# Substitutions in a minibinder against a Wohlfahrtiimonas chitiniclastica transcriptional regulator

The target is a transcriptional regulator from Wohlfahrtiimonas chitiniclastica, possibly a single domain of it.

Target sequence: MDKLIEYINSLSAIDRVNFEEEIKTSINYLRRAKSGNTKLGINICIAIEKATNSAVNCEELRPDIDWSFLRSTAESTLPNRAN

Starting binder: NKLKKELKEAEKKFKDLKEAMKDSKKEIKEYQKEIKKLRKALKKSKDGKEAKEIRKQLRRFIKVLARSLRDFRYFKIEAIKVKKKIKELKKLL

All structures and effects on binding are computed predictions, not measurements.

## 1. Glu34→Ile + Arg67→Tyr

In the starting binder, the initial reference, Glu34 (first helix) grazes target Ala13, while Arg67 (second helix) forms a salt bridge with target Glu20 and rests on Ser26. Grafting both substitutions onto the reference loosens its predicted grip. Ile34 remains peripheral, and Tyr67 only brushes target Asn28. The lost charge pair is a plausible cause, although neither substitution is isolated.

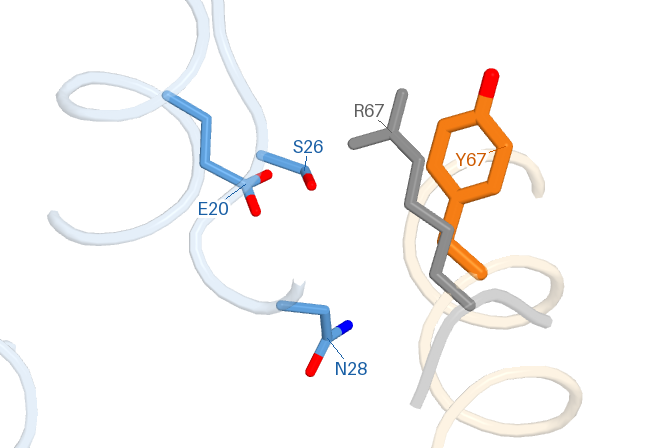
Arg67→Tyr near target Glu20, Ser26 and Asn28, with the old side chain gray, the new one orange and target residues blue. Here and below, any dashes link polar atoms that lie close in one sampled model; only those that persist from model to model count as bonds in the text.

## 2. Arg60→Met

Binder Arg60 lies against target Val17, hydrogen-bonds to Asn18 and pairs with Glu21. The methionine variant is predicted to bind worse. Met60 keeps only the Val17 contact, and binder Leu17 leaves target Ser35. Methionine apparently replaces arginine's nonpolar stem but not its charged, hydrogen-bonding tip.

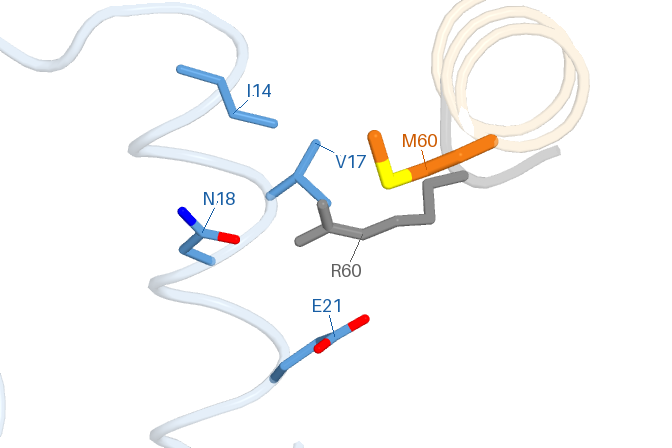
Arg60→Met with target Ile14, Val17, Asn18 and Glu21.

## 3. Glu34→Gln + Phe75→Arg

Binder Glu34 is marginal to the interface, whereas Phe75 lies against target Arg31 and Arg32. The variant's modelled interaction roughly matches the reference, which is retained. Gln34 stays marginal, and Arg75 touches target Arg32 despite their like charges. New hydrogen bonds from binder Arg67 and Ser68 to target Asn28 may offset losses at binder Asp16, Leu17 and Tyr74.

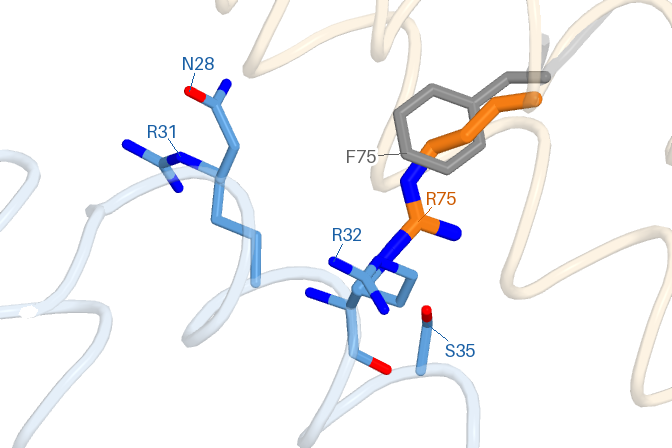
Phe75→Arg with target Asn28, Arg31, Arg32 and Ser35, the old binder superposed on the new pose.

## 4. Val64→Phe + Phe75→Tyr

Binder Val64 contacts target Val17, and Phe75 covers target Arg31 and Arg32. Predicted binding after these substitutions is weaker. Both keep their partners, and Phe64 also reaches target Glu20, but binder Glu27 loses target Arg16 and binder Arg67 leaves target Ser26. The added bulk may shift the binder.

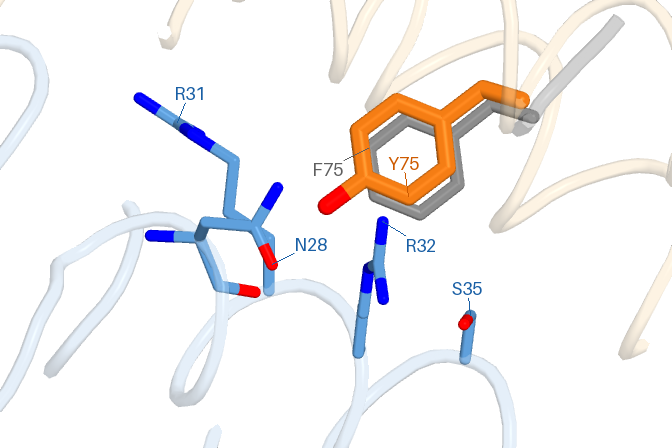
Phe75→Tyr with target Asn28, Arg31, Arg32 and Ser35.

## 5. Ser24→Val

Binder Ser24, in the first helix, makes only glancing contact with target Arg31. Introducing valine improves the predicted grip, and this variant becomes the reference. Val24 is equally distant from the target, and binder Leu17, Asp23 and Arg67 each lose some packing, so the contacts do not explain the gain.

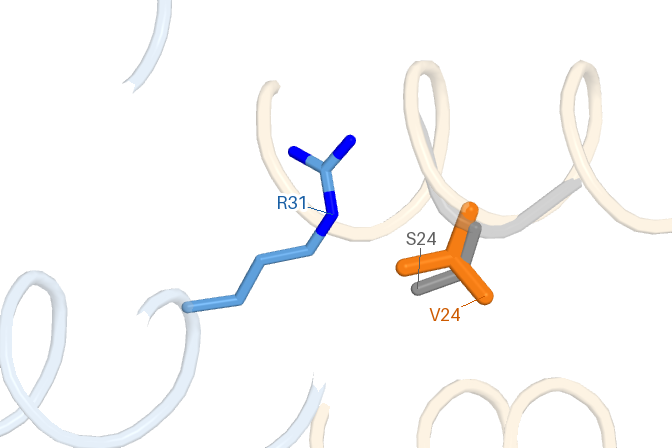
Ser24→Val beside target Arg31.

## 6. Glu30→Asp + Asp71→Glu

Binder Glu30 pairs with target Arg16, while Asp71 hydrogen-bonds to target Asn28 and pairs with Arg32. The variant is expected to bind about equally and is not adopted. Both salt bridges survive, and Glu71 trades the hydrogen bond for packing on target Arg32. Charge seems to matter more than length here.

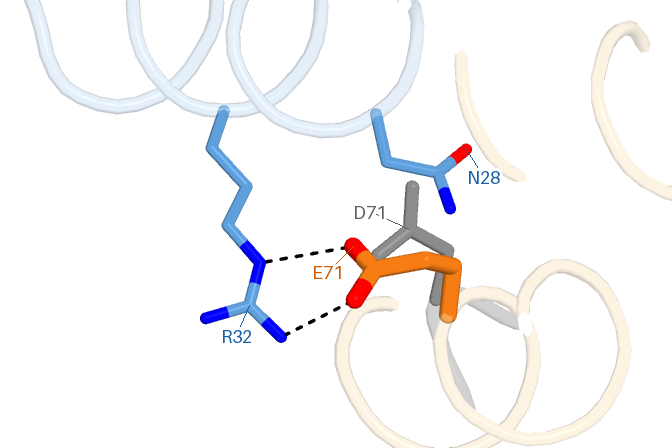
Asp71→Glu with target Asn28 and Arg32.

## 7. Glu27→Gln

Binder Glu27 forms salt bridges with target Arg16 and Arg31. The variant's computed interaction keeps about the same strength, and the reference stands. Gln27 still lies against target Arg16 and hydrogen-bonds to Arg31, suggesting that a neutral polar group can substitute for the charge.

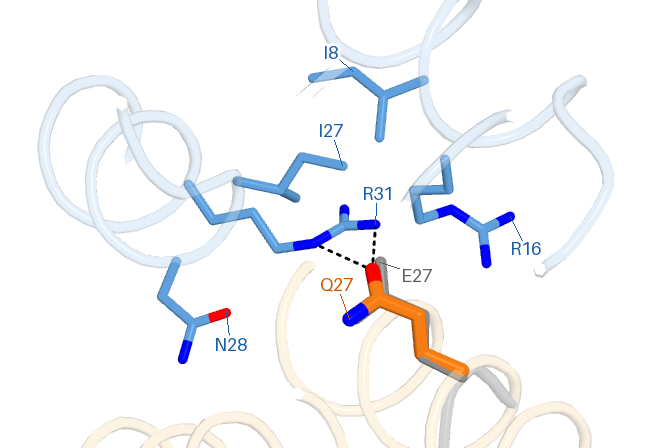
Glu27→Gln with target Ile8, Arg16, Ile27, Asn28 and Arg31.

## 8. Arg67→Trp + Phe75→Val

Binder Arg67 pairs with target Glu20, and Phe75 rests on target Arg31 and Arg32. Modelled binding after this pair is much weaker. Trp67 touches target Ser26 but cannot form the salt bridge, and the short Val75 makes no lasting contact. Either loss, or both, could be responsible.

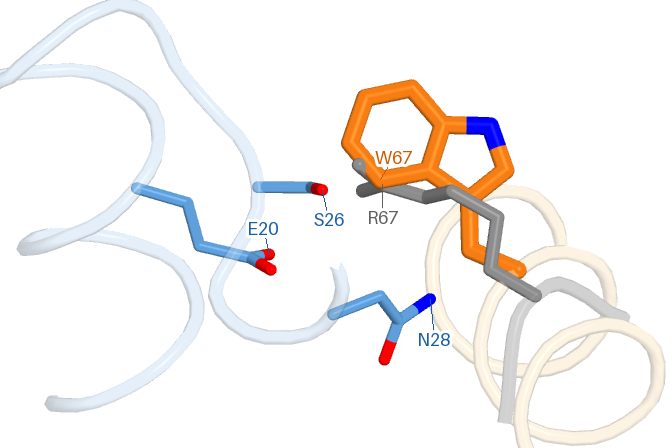
Arg67→Trp with target Glu20, Ser26 and Asn28.

## 9. Glu34→Arg

Binder Glu34 skims target Ala13 and Ile14. Placing arginine here loosens the predicted grip. Arg34 only brushes target Ile14, while binder Asp16, Leu17 and Glu19 gain contacts. These changes do not explain the decline, though added positive charge may suit this arginine-rich target surface poorly.

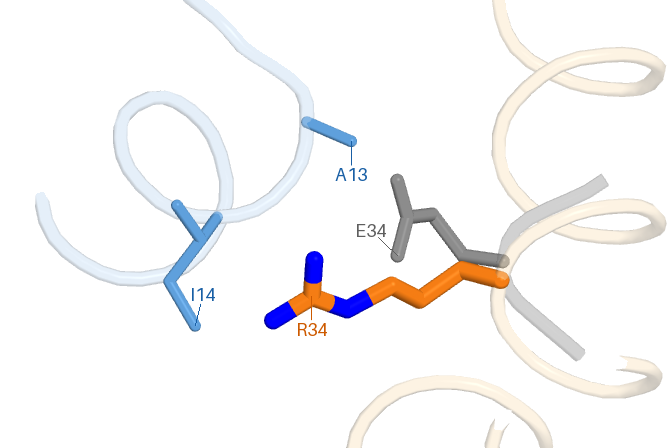
Glu34→Arg near target Ala13 and Ile14.

## 10. Asp23→Asn

Binder Asp23 hydrogen-bonds to target Asn9 and pairs with Arg31. The asparagine variant is predicted to bind better and becomes the reference, carrying Val24 with it. Asn23 is only loosely in touch with either partner, but binder Asp16 now packs against target Lys34 and Ser35, and binder Leu17 against Ser35. The gain may come from this closer fit nearby.

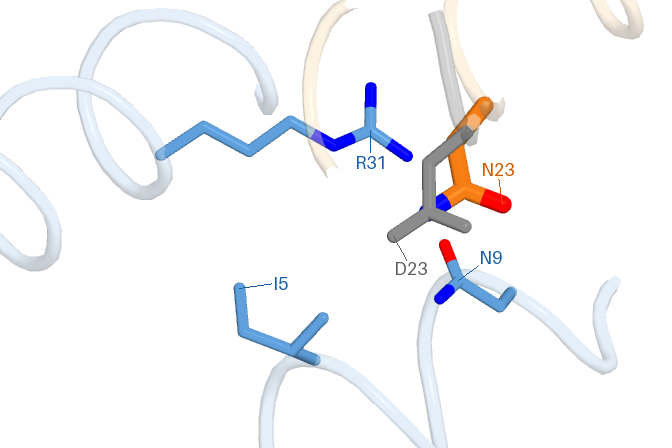
Asp23→Asn with target Ile5, Asn9 and Arg31.

## 11. Glu19→Leu

Binder Glu19 forms a salt bridge with target Lys34. The variant's modelled interaction is about as strong as that of the reference, which is kept. Leu19 gives up the bridge and just reaches target Ile5. The pairing appears dispensable, perhaps because binder Asp16 also engages that lysine.

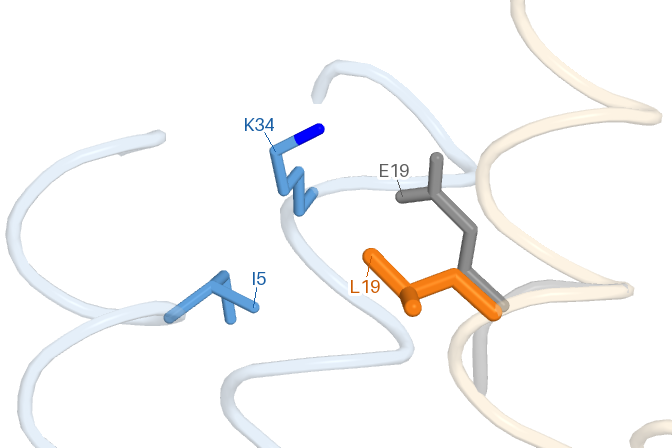
Glu19→Leu with target Ile5 and Lys34.

## 12. Ala20→Gln + Tyr31→Ile

Binder Ala20 sits against target Arg31, while Tyr31 rests on target Ala13 and hydrogen-bonds to Arg16. Predicted binding after these substitutions is far weaker. Gln20 adds hydrogen bonds to target Arg31 and Ser35, but Ile31 scarcely reaches the target, and binder Asp16 and Leu17 lose packing. Crowding at position 20 and removal of the tyrosine are both plausible causes.

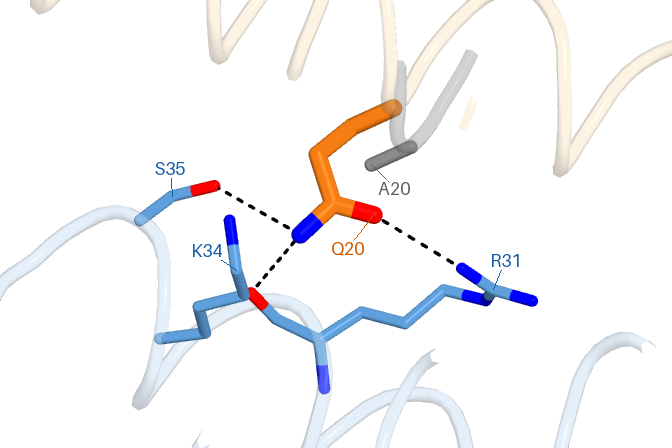
Ala20→Gln with target Arg31, Lys34 and Ser35.

## 13. Glu27→Asp + Tyr74→Trp

Binder Glu27 bridges target Arg16 and Arg31, and Tyr74 lies on target Arg32. Grafting in both substitutions improves the predicted grip, making this the new reference. Asp27 and Trp74 keep the same partners, and binder Tyr31 gains packing on target Arg16. A shorter acid may draw the helix closer, and a broader ring may cover the arginine better, but their contributions cannot be separated.

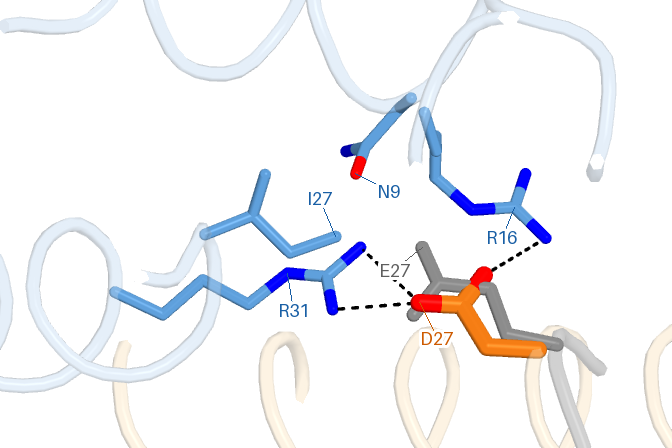
Glu27→Asp with target Asn9, Arg16, Ile27 and Arg31.

## 14. Lys36→Ala

Binder Lys36, in the first helix, has no persistent contact with the target. The alanine variant is expected to bind about equally and is not carried forward. Ala36 also stays clear of the target, consistent with a position outside the interface.

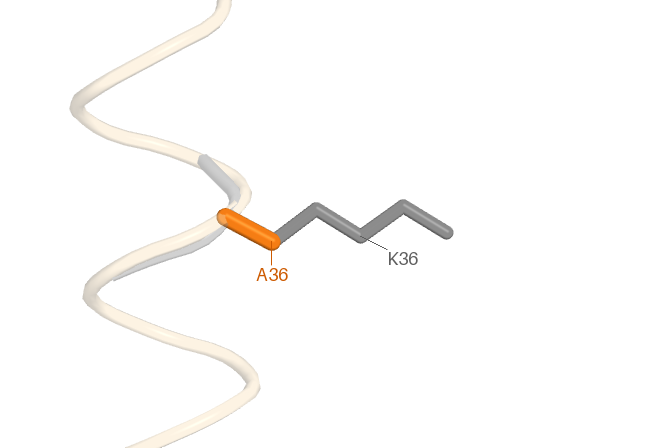
Lys36→Ala, with no target residue near enough to draw.

## 15. Asp16→Glu + Phe75→Tyr

Binder Asp16 pairs with target Lys34 and touches Ser35, while Phe75 contacts target Asn28, Arg31 and Arg32. The variant's computed interaction loses much strength against the reference. Glu16 drops the salt bridge. Tyr75 hydrogen-bonds to the backbone of target Asn28 and Arg32 but packs only on Arg32. Its hydroxyl may displace the ring, although the substitution is not tested alone.

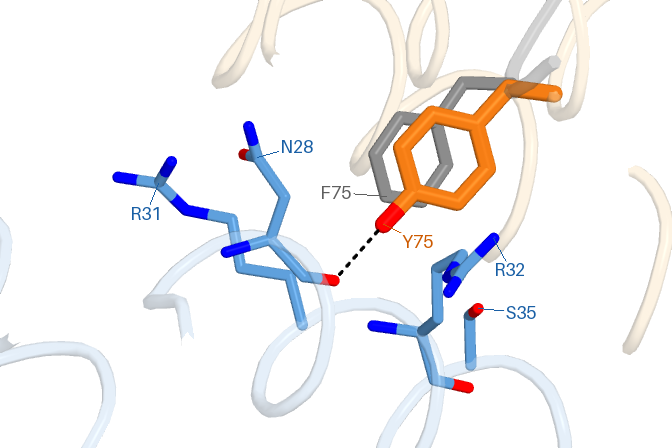
Phe75→Tyr with target Asn28, Arg31, Arg32 and Ser35.

## 16. Asn23→Asp

Binder Asn23 now rests against target Asn9. Predicted binding after this reversion is about the same, so Asn23 stays. Asp23 regains its hydrogen bond to target Asn9 but not its salt bridge with Arg31. Asparagine's earlier advantage therefore seems to depend on the surrounding residues.

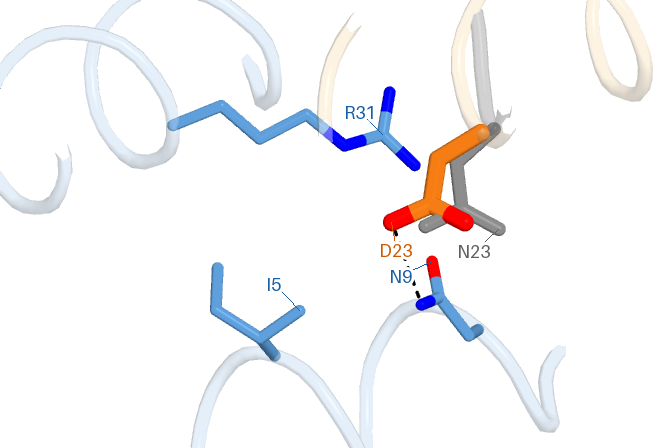
Asn23→Asp with target Ile5, Asn9 and Arg31.

## 17. Asp16→Phe

Binder Asp16 contacts target Lys34 and Ser35. Introducing phenylalanine leaves the predicted grip essentially unchanged, and the reference is retained. Phe16 spreads across target Ile5, Arg31, Lys34 and Ser35, and this wider packing probably compensates for the lost salt bridge.

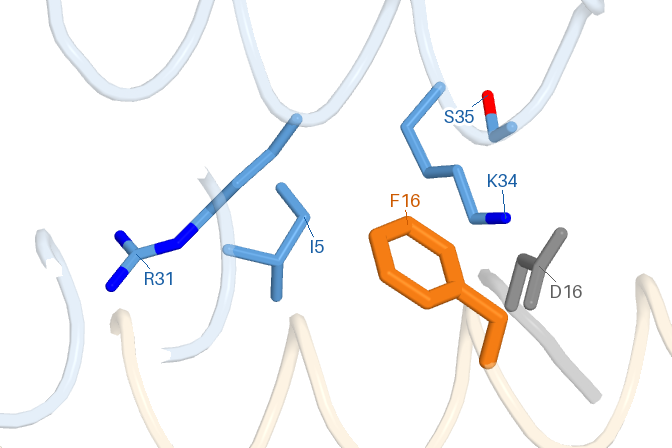
Asp16→Phe with target Ile5, Arg31, Lys34 and Ser35.

## Final design and interface preferences

The best design, from trial 13, carries Asp23→Asn + Ser24→Val + Glu27→Asp + Tyr74→Trp. Its interface is modelled with confidence, and it is predicted to bind far better than the starting binder.

Final binder: NKLKKELKEAEKKFKDLKEAMKNVKKDIKEYQKEIKKLRKALKKSKDGKEAKEIRKQLRRFIKVLARSLRDFRWFKIEAIKVKKKIKELKKLL

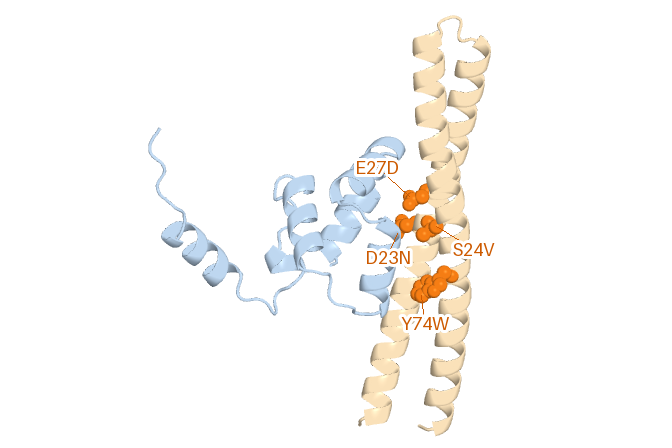
The final complex, with the target pale blue, the binder pale orange and the substituted side chains as orange spheres.

On the binder's second helix, the predictions favor arginine at 60, facing target Asn18 and Glu21, and probably at 67, facing target Glu20. Nonpolar Phe61 and Val64 cover the target patch of Ala13, Ile14 and Val17. An acid at 71 meets target Asn28, and Trp74 and Phe75 lie against target Arg32.

On the first helix, they favor acidic or polar side chains at 27 and acids at 30, facing target Arg16, with Tyr31 alongside, a small residue at 20 and valine at 24. Binder positions 16, 19, 23 and 36 tolerate some variation.

The predictions disfavor methionine at 60 and arginine at 34. Evidence from paired substitutions also argues against aromatics at 64 or 67, tyrosine or valine at 75, and enlarging Ala20 while replacing Tyr31. Additional hydrogen bonds do not ensure stronger predicted binding when packing is lost elsewhere.